Mutating a Minibinder Against a Metal-Sulfur Cluster Assembly Factor

The binder covered a surface made largely of loops on a metal-sulfur cluster assembly factor from Gelidibacter. Acidic residues lay beside exposed aromatic and other nonpolar side chains, with the end of the target chain at one edge. All structures and binding effects were computed, and none was measured experimentally.

Target sequence (possibly one domain of the protein): MNIKTNNPDKNEIAIAALYHVMDPEIDLNIVDLGLVYETDFKEDSDDIIVIMTLTTRFCPMGESIVEAATQAVQQPFPDNNIQIMLTFQPPWDQSMISEAGNLFLSS

Starting binder, 72 residues: GEDEDEALFDKFMKRREKRYEKYMDRYLREDDGDGGDPDTREAAYAAFRKYFPRFYDLYRRIFRRRLRRRRR

Backbone model:
Amino acid sequence: MNIKTNNPDKNEIAIAALYHVMDPEIDLNIVDLGLVYETDFKEDSDDIIVIMTLTTRFCPMGESIVEAATQAVQQPFPDNNIQIMLTFQPPWDQSMISEAGNLFLSS
Amino acid sequence: GEDEDEALFDKFMKRREKRYEKYMDRYLREDDGDGGDPDTREAAYAAFRKYFPRFYDLYRRIFRRRLRRRRR
């Protein structure tokens, strides 16, 4: 799994924080679940854009997950404006679950 | 046994389906309050009917994992 980014060093920090964000319906963090598609560290503003999805468009926990992701990335980047952008293109599917995620679900 | 596990899974799935329906109903009501688009409402119901069965395999994996951990 490879998250698209324009800043690999900052992306590593952001992804480490996002590993703490759980999907409570699945009991797996959103990175291993494959929900994070891209990070964009804007050079012309203090915006950090995290492009992510949900397992389904009508996920009842979606708002909670977005808020948790925002707070998680805010911790290492206190001077930035964190924006979570939800997309359903491509739509999520089970093939996006990492190897570690699949081992967790089988345990 | 196996019949009991399947009955528990059915209950598990009905609870999840009900939560999704409740969320979708709230979503559609908010759009109605602001002059919601009837085509958007129809598309939402169609998507729900299409998407929910596609996730049965994933939810069965989650259910089986939870059941294994409970029986340890």
């Amino acid at each position: 799994m490879n998250i698209k980014t324009n800043n690999p060093d900052k992306n590593e920090i952001a992804i480490a924080a996002l590993y703490h964000v759980m999907d409570p319906e699945i009991d797996l963090n959103i990175v291993d679940l494959g929900l994070v598609y891209e990070t964009d560290f804007k050079e012309d503003s203090d915006d950090i854009i995290v492009i992510m999805t949900l397992t389904t468009r009508f996920c009842p926990m979606g708002e909670s997950i977005v808020e948790a992701a925002t707070q998680a990335v805010q911790q290492p980047f206190p001077d930035n404006n964190i924006q979570i952008m939800l997309t359903f293109q491509p739509p999520w599917d089970q093939s996006m679950i990492s190897e570690a995620g699949n081992l967790f679900l089988s345990s | 046994g196996e019949d009991e596990d399947e009955a528990l899974f059915d209950k598990f799935m009905k609870r999840r389906e009900k939560r999704y329906e409740k969320y979708m109903d709230r979503y559609l009501r908010e759009d109605d309050g602001d002059g919601g688009d009837p085509d958007t409402r129809e598309a939402a119901y169609a998507a729900f009917r299409k998407y929910f069965p596609r996730f049965y395999d994933l939810y069965r994996r989650i259910f089986r994992r939870r059941l294994r951990r409970r029986r340890r």

The binder met this surface with two helices. Each step mutated the best design so far, called the parent.

Step 1. Arg68Lys, in helix 2, left predicted affinity about the same. The arginine had hydrogen-bonded to the backbone of target Leu105, Ser106 and Ser107, whereas lysine only grazed Ser107. Those bonds seemed dispensable, at least with a long, positive side chain in place. The parent stayed.

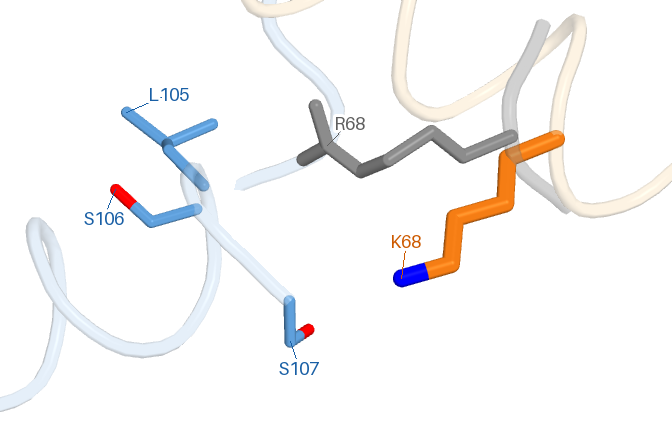
Arg68Lys beside target Leu105, Ser106 and Ser107, with the old side chain gray, the new one orange and target residues blue. Here and below, any dashes link polar atoms that lie close in one sampled model; some don't hold up in repeat predictions, and the text doesn't count them.

Step 2. Tyr23Ser, in helix 1, raised predicted affinity. Tyrosine had rested against target Phe58 and Pro60. Serine kept the proline contact and hydrogen-bonded to the Phe58 backbone, suggesting that a short hydroxyl side chain suited this loop edge. The variant became the parent.

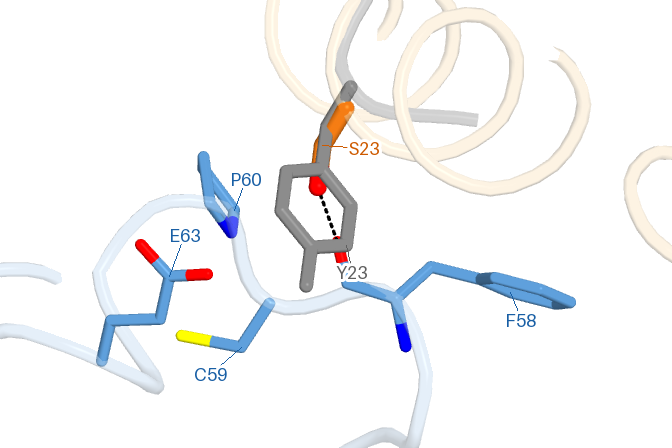
Tyr23Ser with target Phe58, Cys59, Pro60 and Glu63.

Step 3. Ser23Leu, at the same position, gave much lower predicted affinity. No reliable complex was modelled. Leucine could not make serine's side-chain hydrogen bond, and its branched shape may have fitted poorly where a flat tyrosine had been tolerated. Serine was retained.

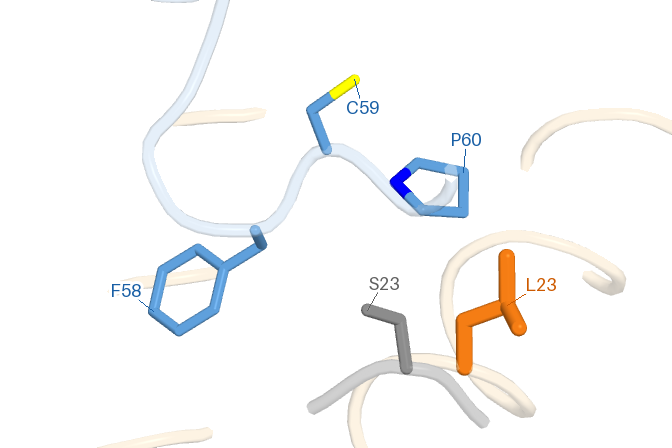
Ser23Leu with target Phe58, Cys59 and Pro60.

Step 4. With Arg61Gln and Arg65Leu together in helix 2, predicted affinity fell sharply, and the binder's placement became uncertain. Arg61 had hydrogen-bonded to target Asn102 and Arg65 to the Phe104 backbone, while both lay against Leu105. Arginine offers a polar tip on a long nonpolar stem, which probably suited this target helix, but the loss could not be assigned to either mutation. Both were discarded.

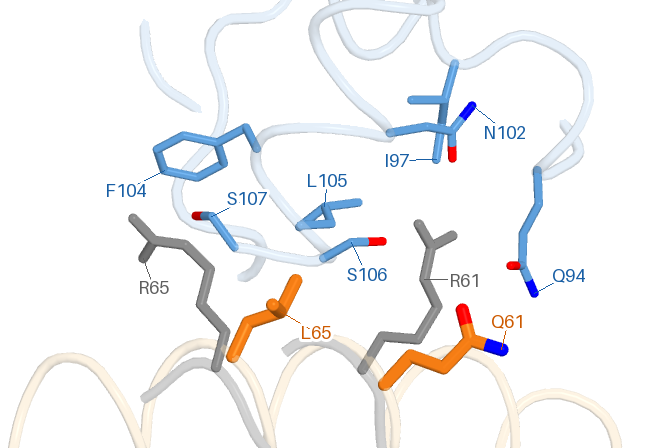
Arg61Gln and Arg65Leu overlaid on the parent complex, near target Asn102, Phe104 and Leu105.

Step 5. Tyr20Val, in helix 1, lowered predicted affinity. The ring had spanned target Thr56, Phe58, Cys59 and Pro60, but valine reached only Pro60. It was probably too small to cover the loop, and tyrosine stayed.

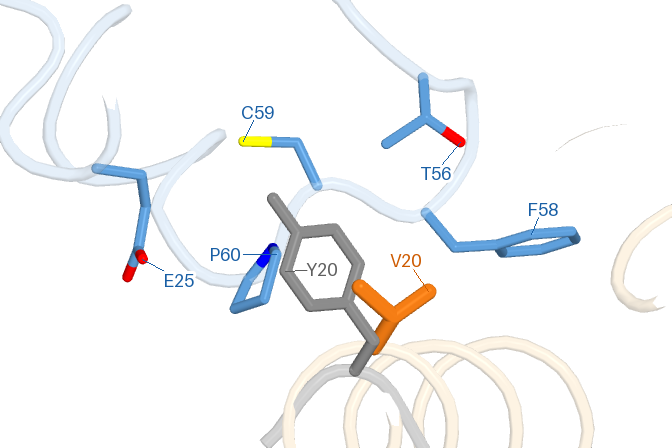
Tyr20Val with target Glu25, Thr56, Phe58, Cys59 and Pro60.

Step 6. Arg68Ile, near the end of helix 2, brought a large drop in predicted affinity. Arginine had bonded to the backbone of target Ser106 and Ser107, while the variant had no dependable binding arrangement. Since lysine had been tolerated, charge or flexibility may have mattered more than those particular bonds. The parent was kept.

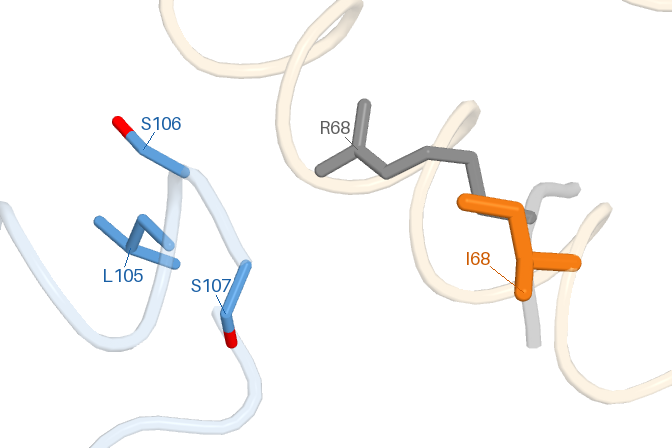
Arg68Ile with target Leu105, Ser106 and Ser107.

Step 7. Arg16Gln in helix 1 and Tyr59Arg in helix 2 together gave lower predicted affinity. Arg16 had held target Glu25 through a salt bridge and a backbone hydrogen bond, whereas glutamine hardly reached it. Arg59, replacing a tyrosine that brushed target Ile26, made its own salt bridge to Glu25 and a hydrogen bond to Thr55. Binder Phe55 also lost contact with target Trp92. The relocated charge apparently did not make up for the losses, and the pair was dropped.

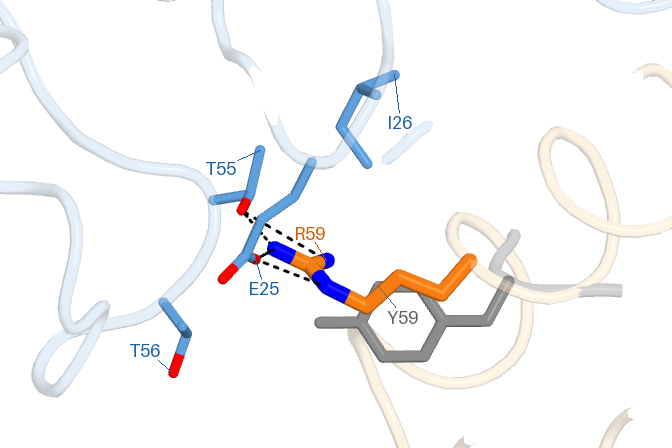
Tyr59Arg with target Glu25, Ile26, Thr55 and Thr56.

Step 8. Phe55Leu and Tyr59Thr, both in helix 2, reduced predicted affinity. Phenylalanine had covered target Thr55, Thr56 and Trp92, but leucine retained only Thr56. Threonine at binder position 59 lost the faint contact with target Ile26. Reduced nonpolar coverage was a plausible cause, though neither mutation was tested alone. Neither was kept.

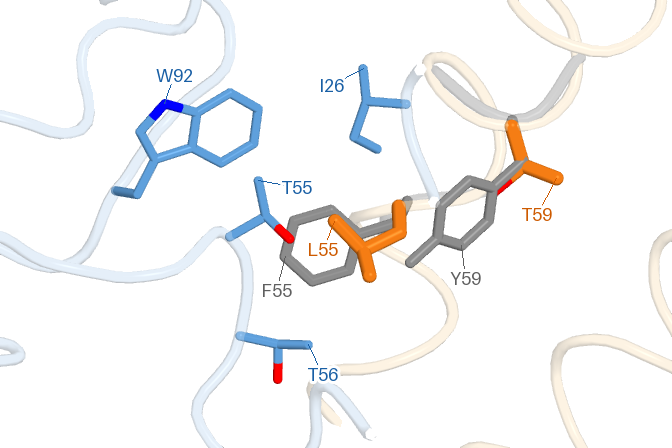
Phe55Leu and Tyr59Thr with target Ile26, Thr55, Thr56 and Trp92.

Step 9. Tyr27Gln in helix 1 and Tyr51Asp in helix 2 yielded higher predicted affinity. Tyr27 had made no lasting contact, and glutamine just reached target Arg57, Phe58 and Cys59. Aspartate gave up Tyr51's contact with target Thr56, while binder Tyr20 shifted from Thr56 toward Glu25. These contacts did not clearly explain the gain, and both mutations passed into the new parent.

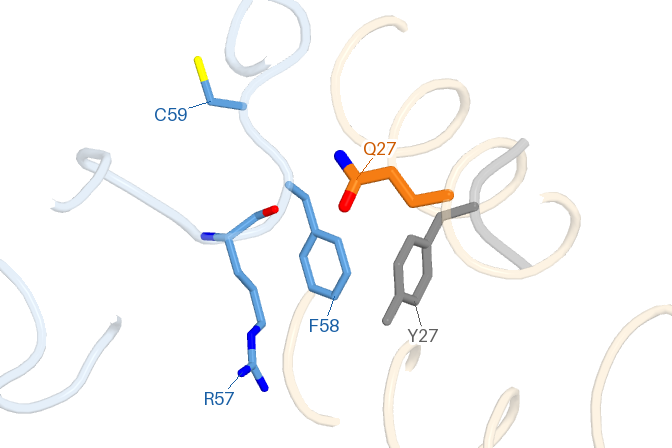
Tyr27Gln with target Arg57, Phe58 and Cys59.

Step 10. After Ile62Val, in helix 2, predicted affinity was far lower. Isoleucine had nestled against target Ile26, and the variant could not be placed reliably. Shortening the side chain might have loosened this nonpolar contact, although that was a large effect for one methylene group. The parent was unchanged.

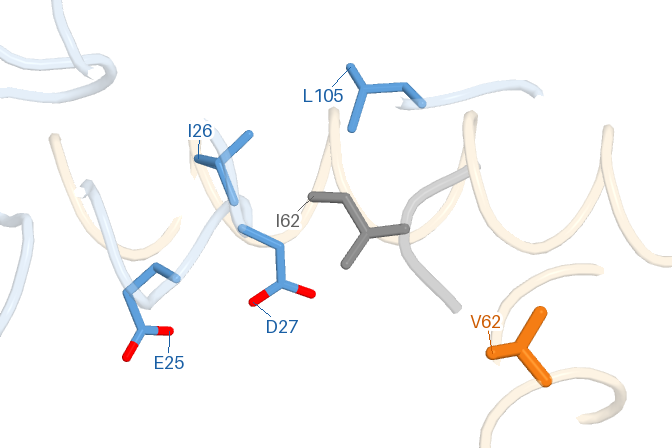
Ile62Val overlaid on the parent complex, near target Glu25, Ile26, Asp27 and Leu105.

Step 11. Glu30Arg in helix 1, combined with Asp57Pro in helix 2, lowered predicted affinity greatly and left no trustworthy complex. Glu30 had sat near the like-charged target Glu63, and Asp57 had skimmed target Gln94. Reversing the charge might have relieved repulsion, but proline tends to disrupt helices and could have masked any benefit. Both were rejected.

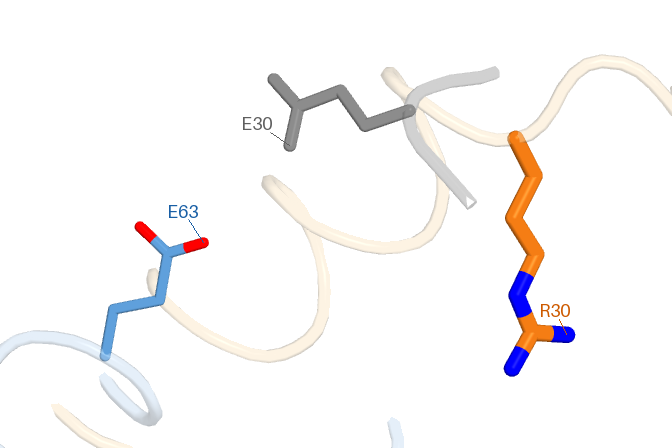
Glu30Arg overlaid on the parent complex, near target Glu63.

Step 12. Arg19Ala, in helix 1, led to lower predicted affinity. The salt bridge to target Glu25 disappeared, and alanine merely brushed Pro60. Binder Arg16 and Tyr20 also lost contacts with Glu25, suggesting that Arg19 helped organize the group around that acid. Arginine stayed.

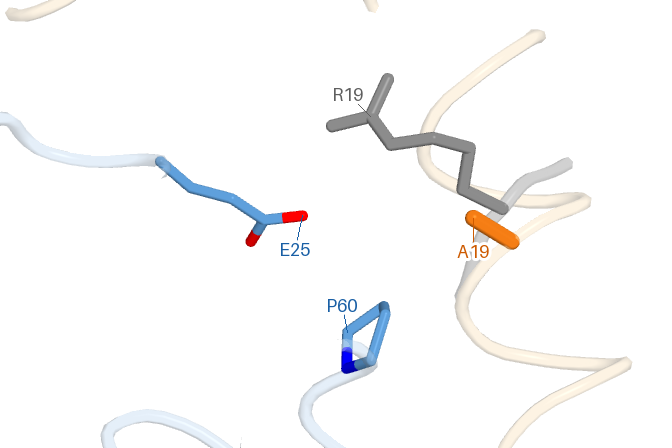
Arg19Ala with target Glu25 and Pro60.

Step 13. For Arg26Phe in helix 1 with Tyr59Met in helix 2, predicted affinity was much lower. Arg26 had lightly touched target Pro60, while phenylalanine found no stable partner. Methionine traded Tyr59's marginal contacts with target Ile26 and Thr56 for one with Glu25. Elsewhere, binder Arg16 and Arg61 lost hydrogen bonds to the target backbone, and Phe55 left target Trp92. The damage may thus have been indirect, and the pair was discarded.

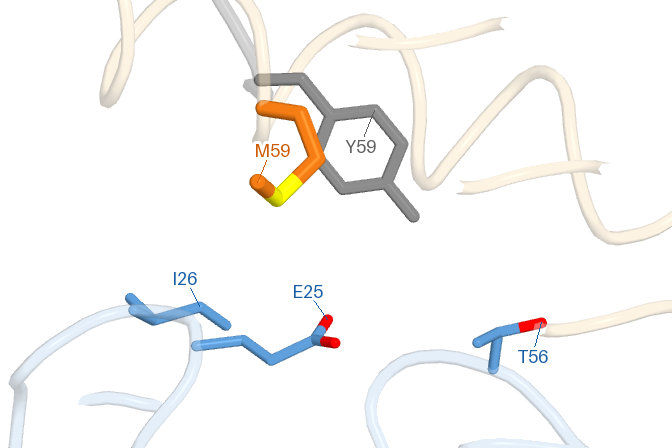
Tyr59Met with target Glu25, Ile26 and Thr56.

Step 14. Tyr56Arg, in helix 2, produced higher predicted affinity. Neither side chain made sustained contact with the target. However, binder Tyr20 gained a hydrogen bond to target Glu25 and recovered its contact with Thr56. A subtle repositioning, or added positive charge toward an acidic target, might have been responsible. This variant became the parent.

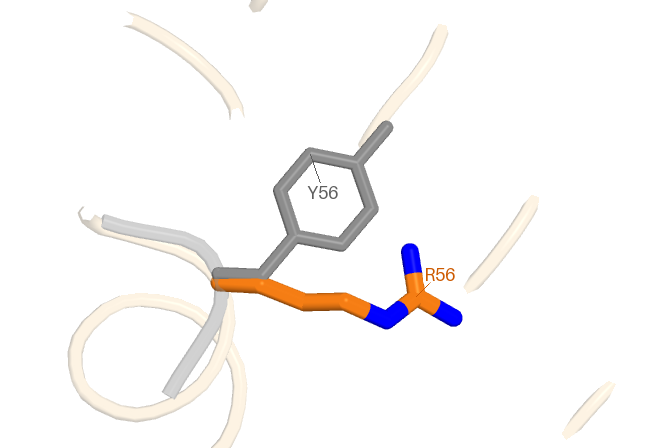
Tyr56Arg, with no target residue close enough to be drawn.

Step 15. Ile62Val, repeated in helix 2 of this parent, left predicted affinity essentially unchanged. Valine kept the contact with target Ile26, which binder Leu58 and Tyr59 now shared. The contrast with step 10 suggested that tolerance of the shorter side chain depended on the rest of the binder. Isoleucine was retained.

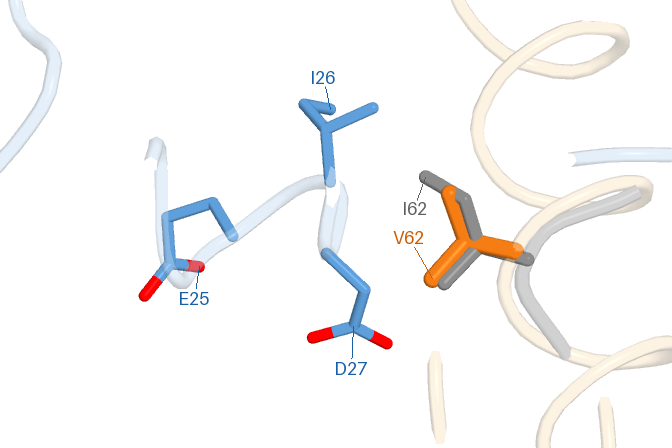
Ile62Val with target Glu25, Ile26 and Asp27.

Step 16. Tyr20His in helix 1 and Phe55Met in helix 2 made little difference to predicted affinity. Histidine preserved tyrosine's contacts with target Glu25, Thr56, Cys59 and Pro60 and added a hydrogen bond to Thr56. Methionine still reached target Thr56 and Trp92, though not Thr55. Binder Arg19 lost its salt bridge to Glu25, while Tyr59 gained a hydrogen bond there. Gains and losses seemed to balance, and the parent stayed.

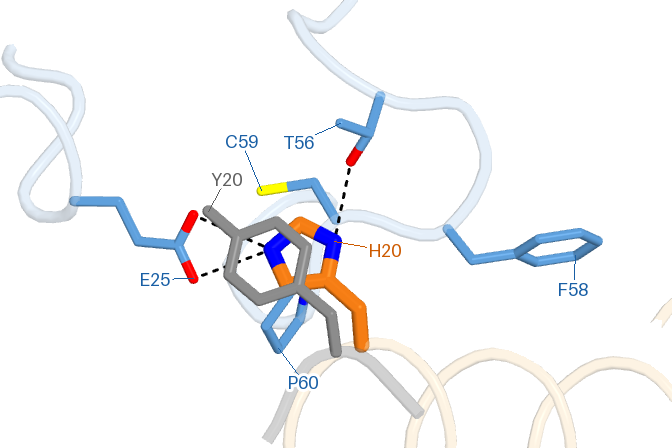
Tyr20His with target Glu25, Thr56, Phe58, Cys59 and Pro60.

Step 17. With Phe48Met, in helix 2, predicted affinity held roughly steady. Methionine lost the ring's contact with target Phe58, but binder Leu28 and Ala44 took it up, perhaps compensating. The mutation was not carried forward.

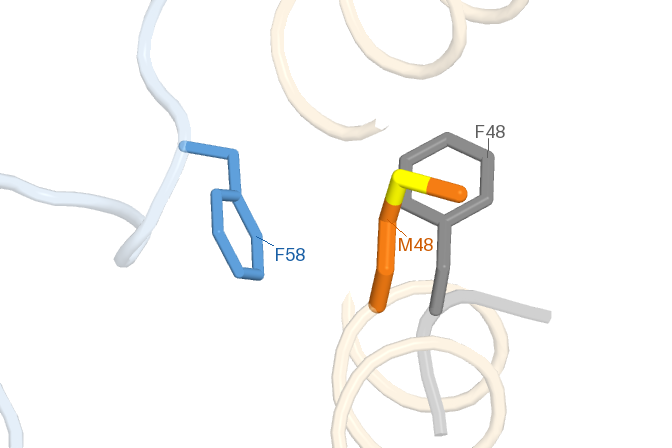
Phe48Met with target Phe58.

Step 18. Tyr20His alone, in helix 1, gave lower predicted affinity. Histidine hydrogen-bonded to target Thr56 and touched Pro60 but lost tyrosine's contacts with Glu25 and Cys59. Binder Arg16 and Arg19 also lost bonds to Glu25. Compared with step 16, this suggested that the smaller ring's fit depended on methionine at binder position 55. Tyrosine was kept.

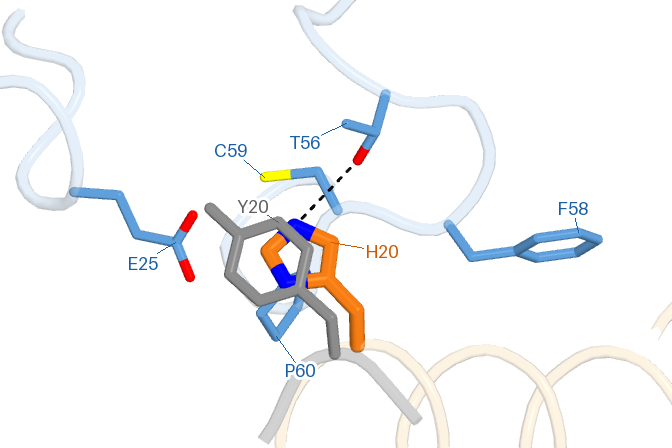
Tyr20His with target Glu25, Thr56, Phe58, Cys59 and Pro60.

The best design came from step 14 and carried Tyr23Ser, Tyr27Gln, Tyr51Asp and Tyr56Arg. Its predicted affinity was far higher than at the start, and its interface was modelled with confidence.

Final binder: GEDEDEALFDKFMKRREKRYEKSMDRQLREDDGDGGDPDTREAAYAAFRKDFPRFRDLYRRIFRRRLRRRRR

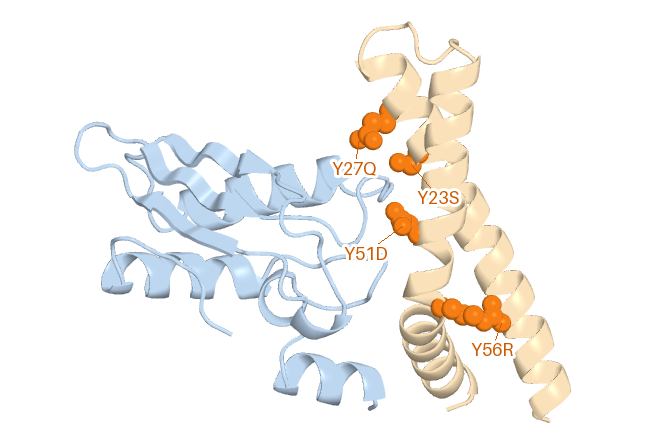
The final complex, with the target pale blue, the binder pale orange and side chains that differ from the start as orange spheres.

The predictions favored a binder that surrounded target Glu25 with Arg16, Arg19 and Tyr20, the tyrosine ring also covering the target loop from Thr56 to Pro60. A small hydroxyl side chain at binder position 23 suited the backbone of target Phe58. Nonpolar contact came from binder Phe55 against target Trp92 and Ile62 against target Ile26, with methionine and valine, respectively, tolerated in some settings. Along the target's last residues, the predictions favored keeping binder Arg61 and Arg65 and a long, positive side chain at position 68. Away from these main contacts, they favored polar replacements for binder Tyr27 and Tyr51, tested together, and for Tyr56. They argued against leucine at binder position 23, isoleucine at 68, a smaller side chain at 20 on its own and removal of the arginines facing Glu25, and more tentatively against proline within helix 2.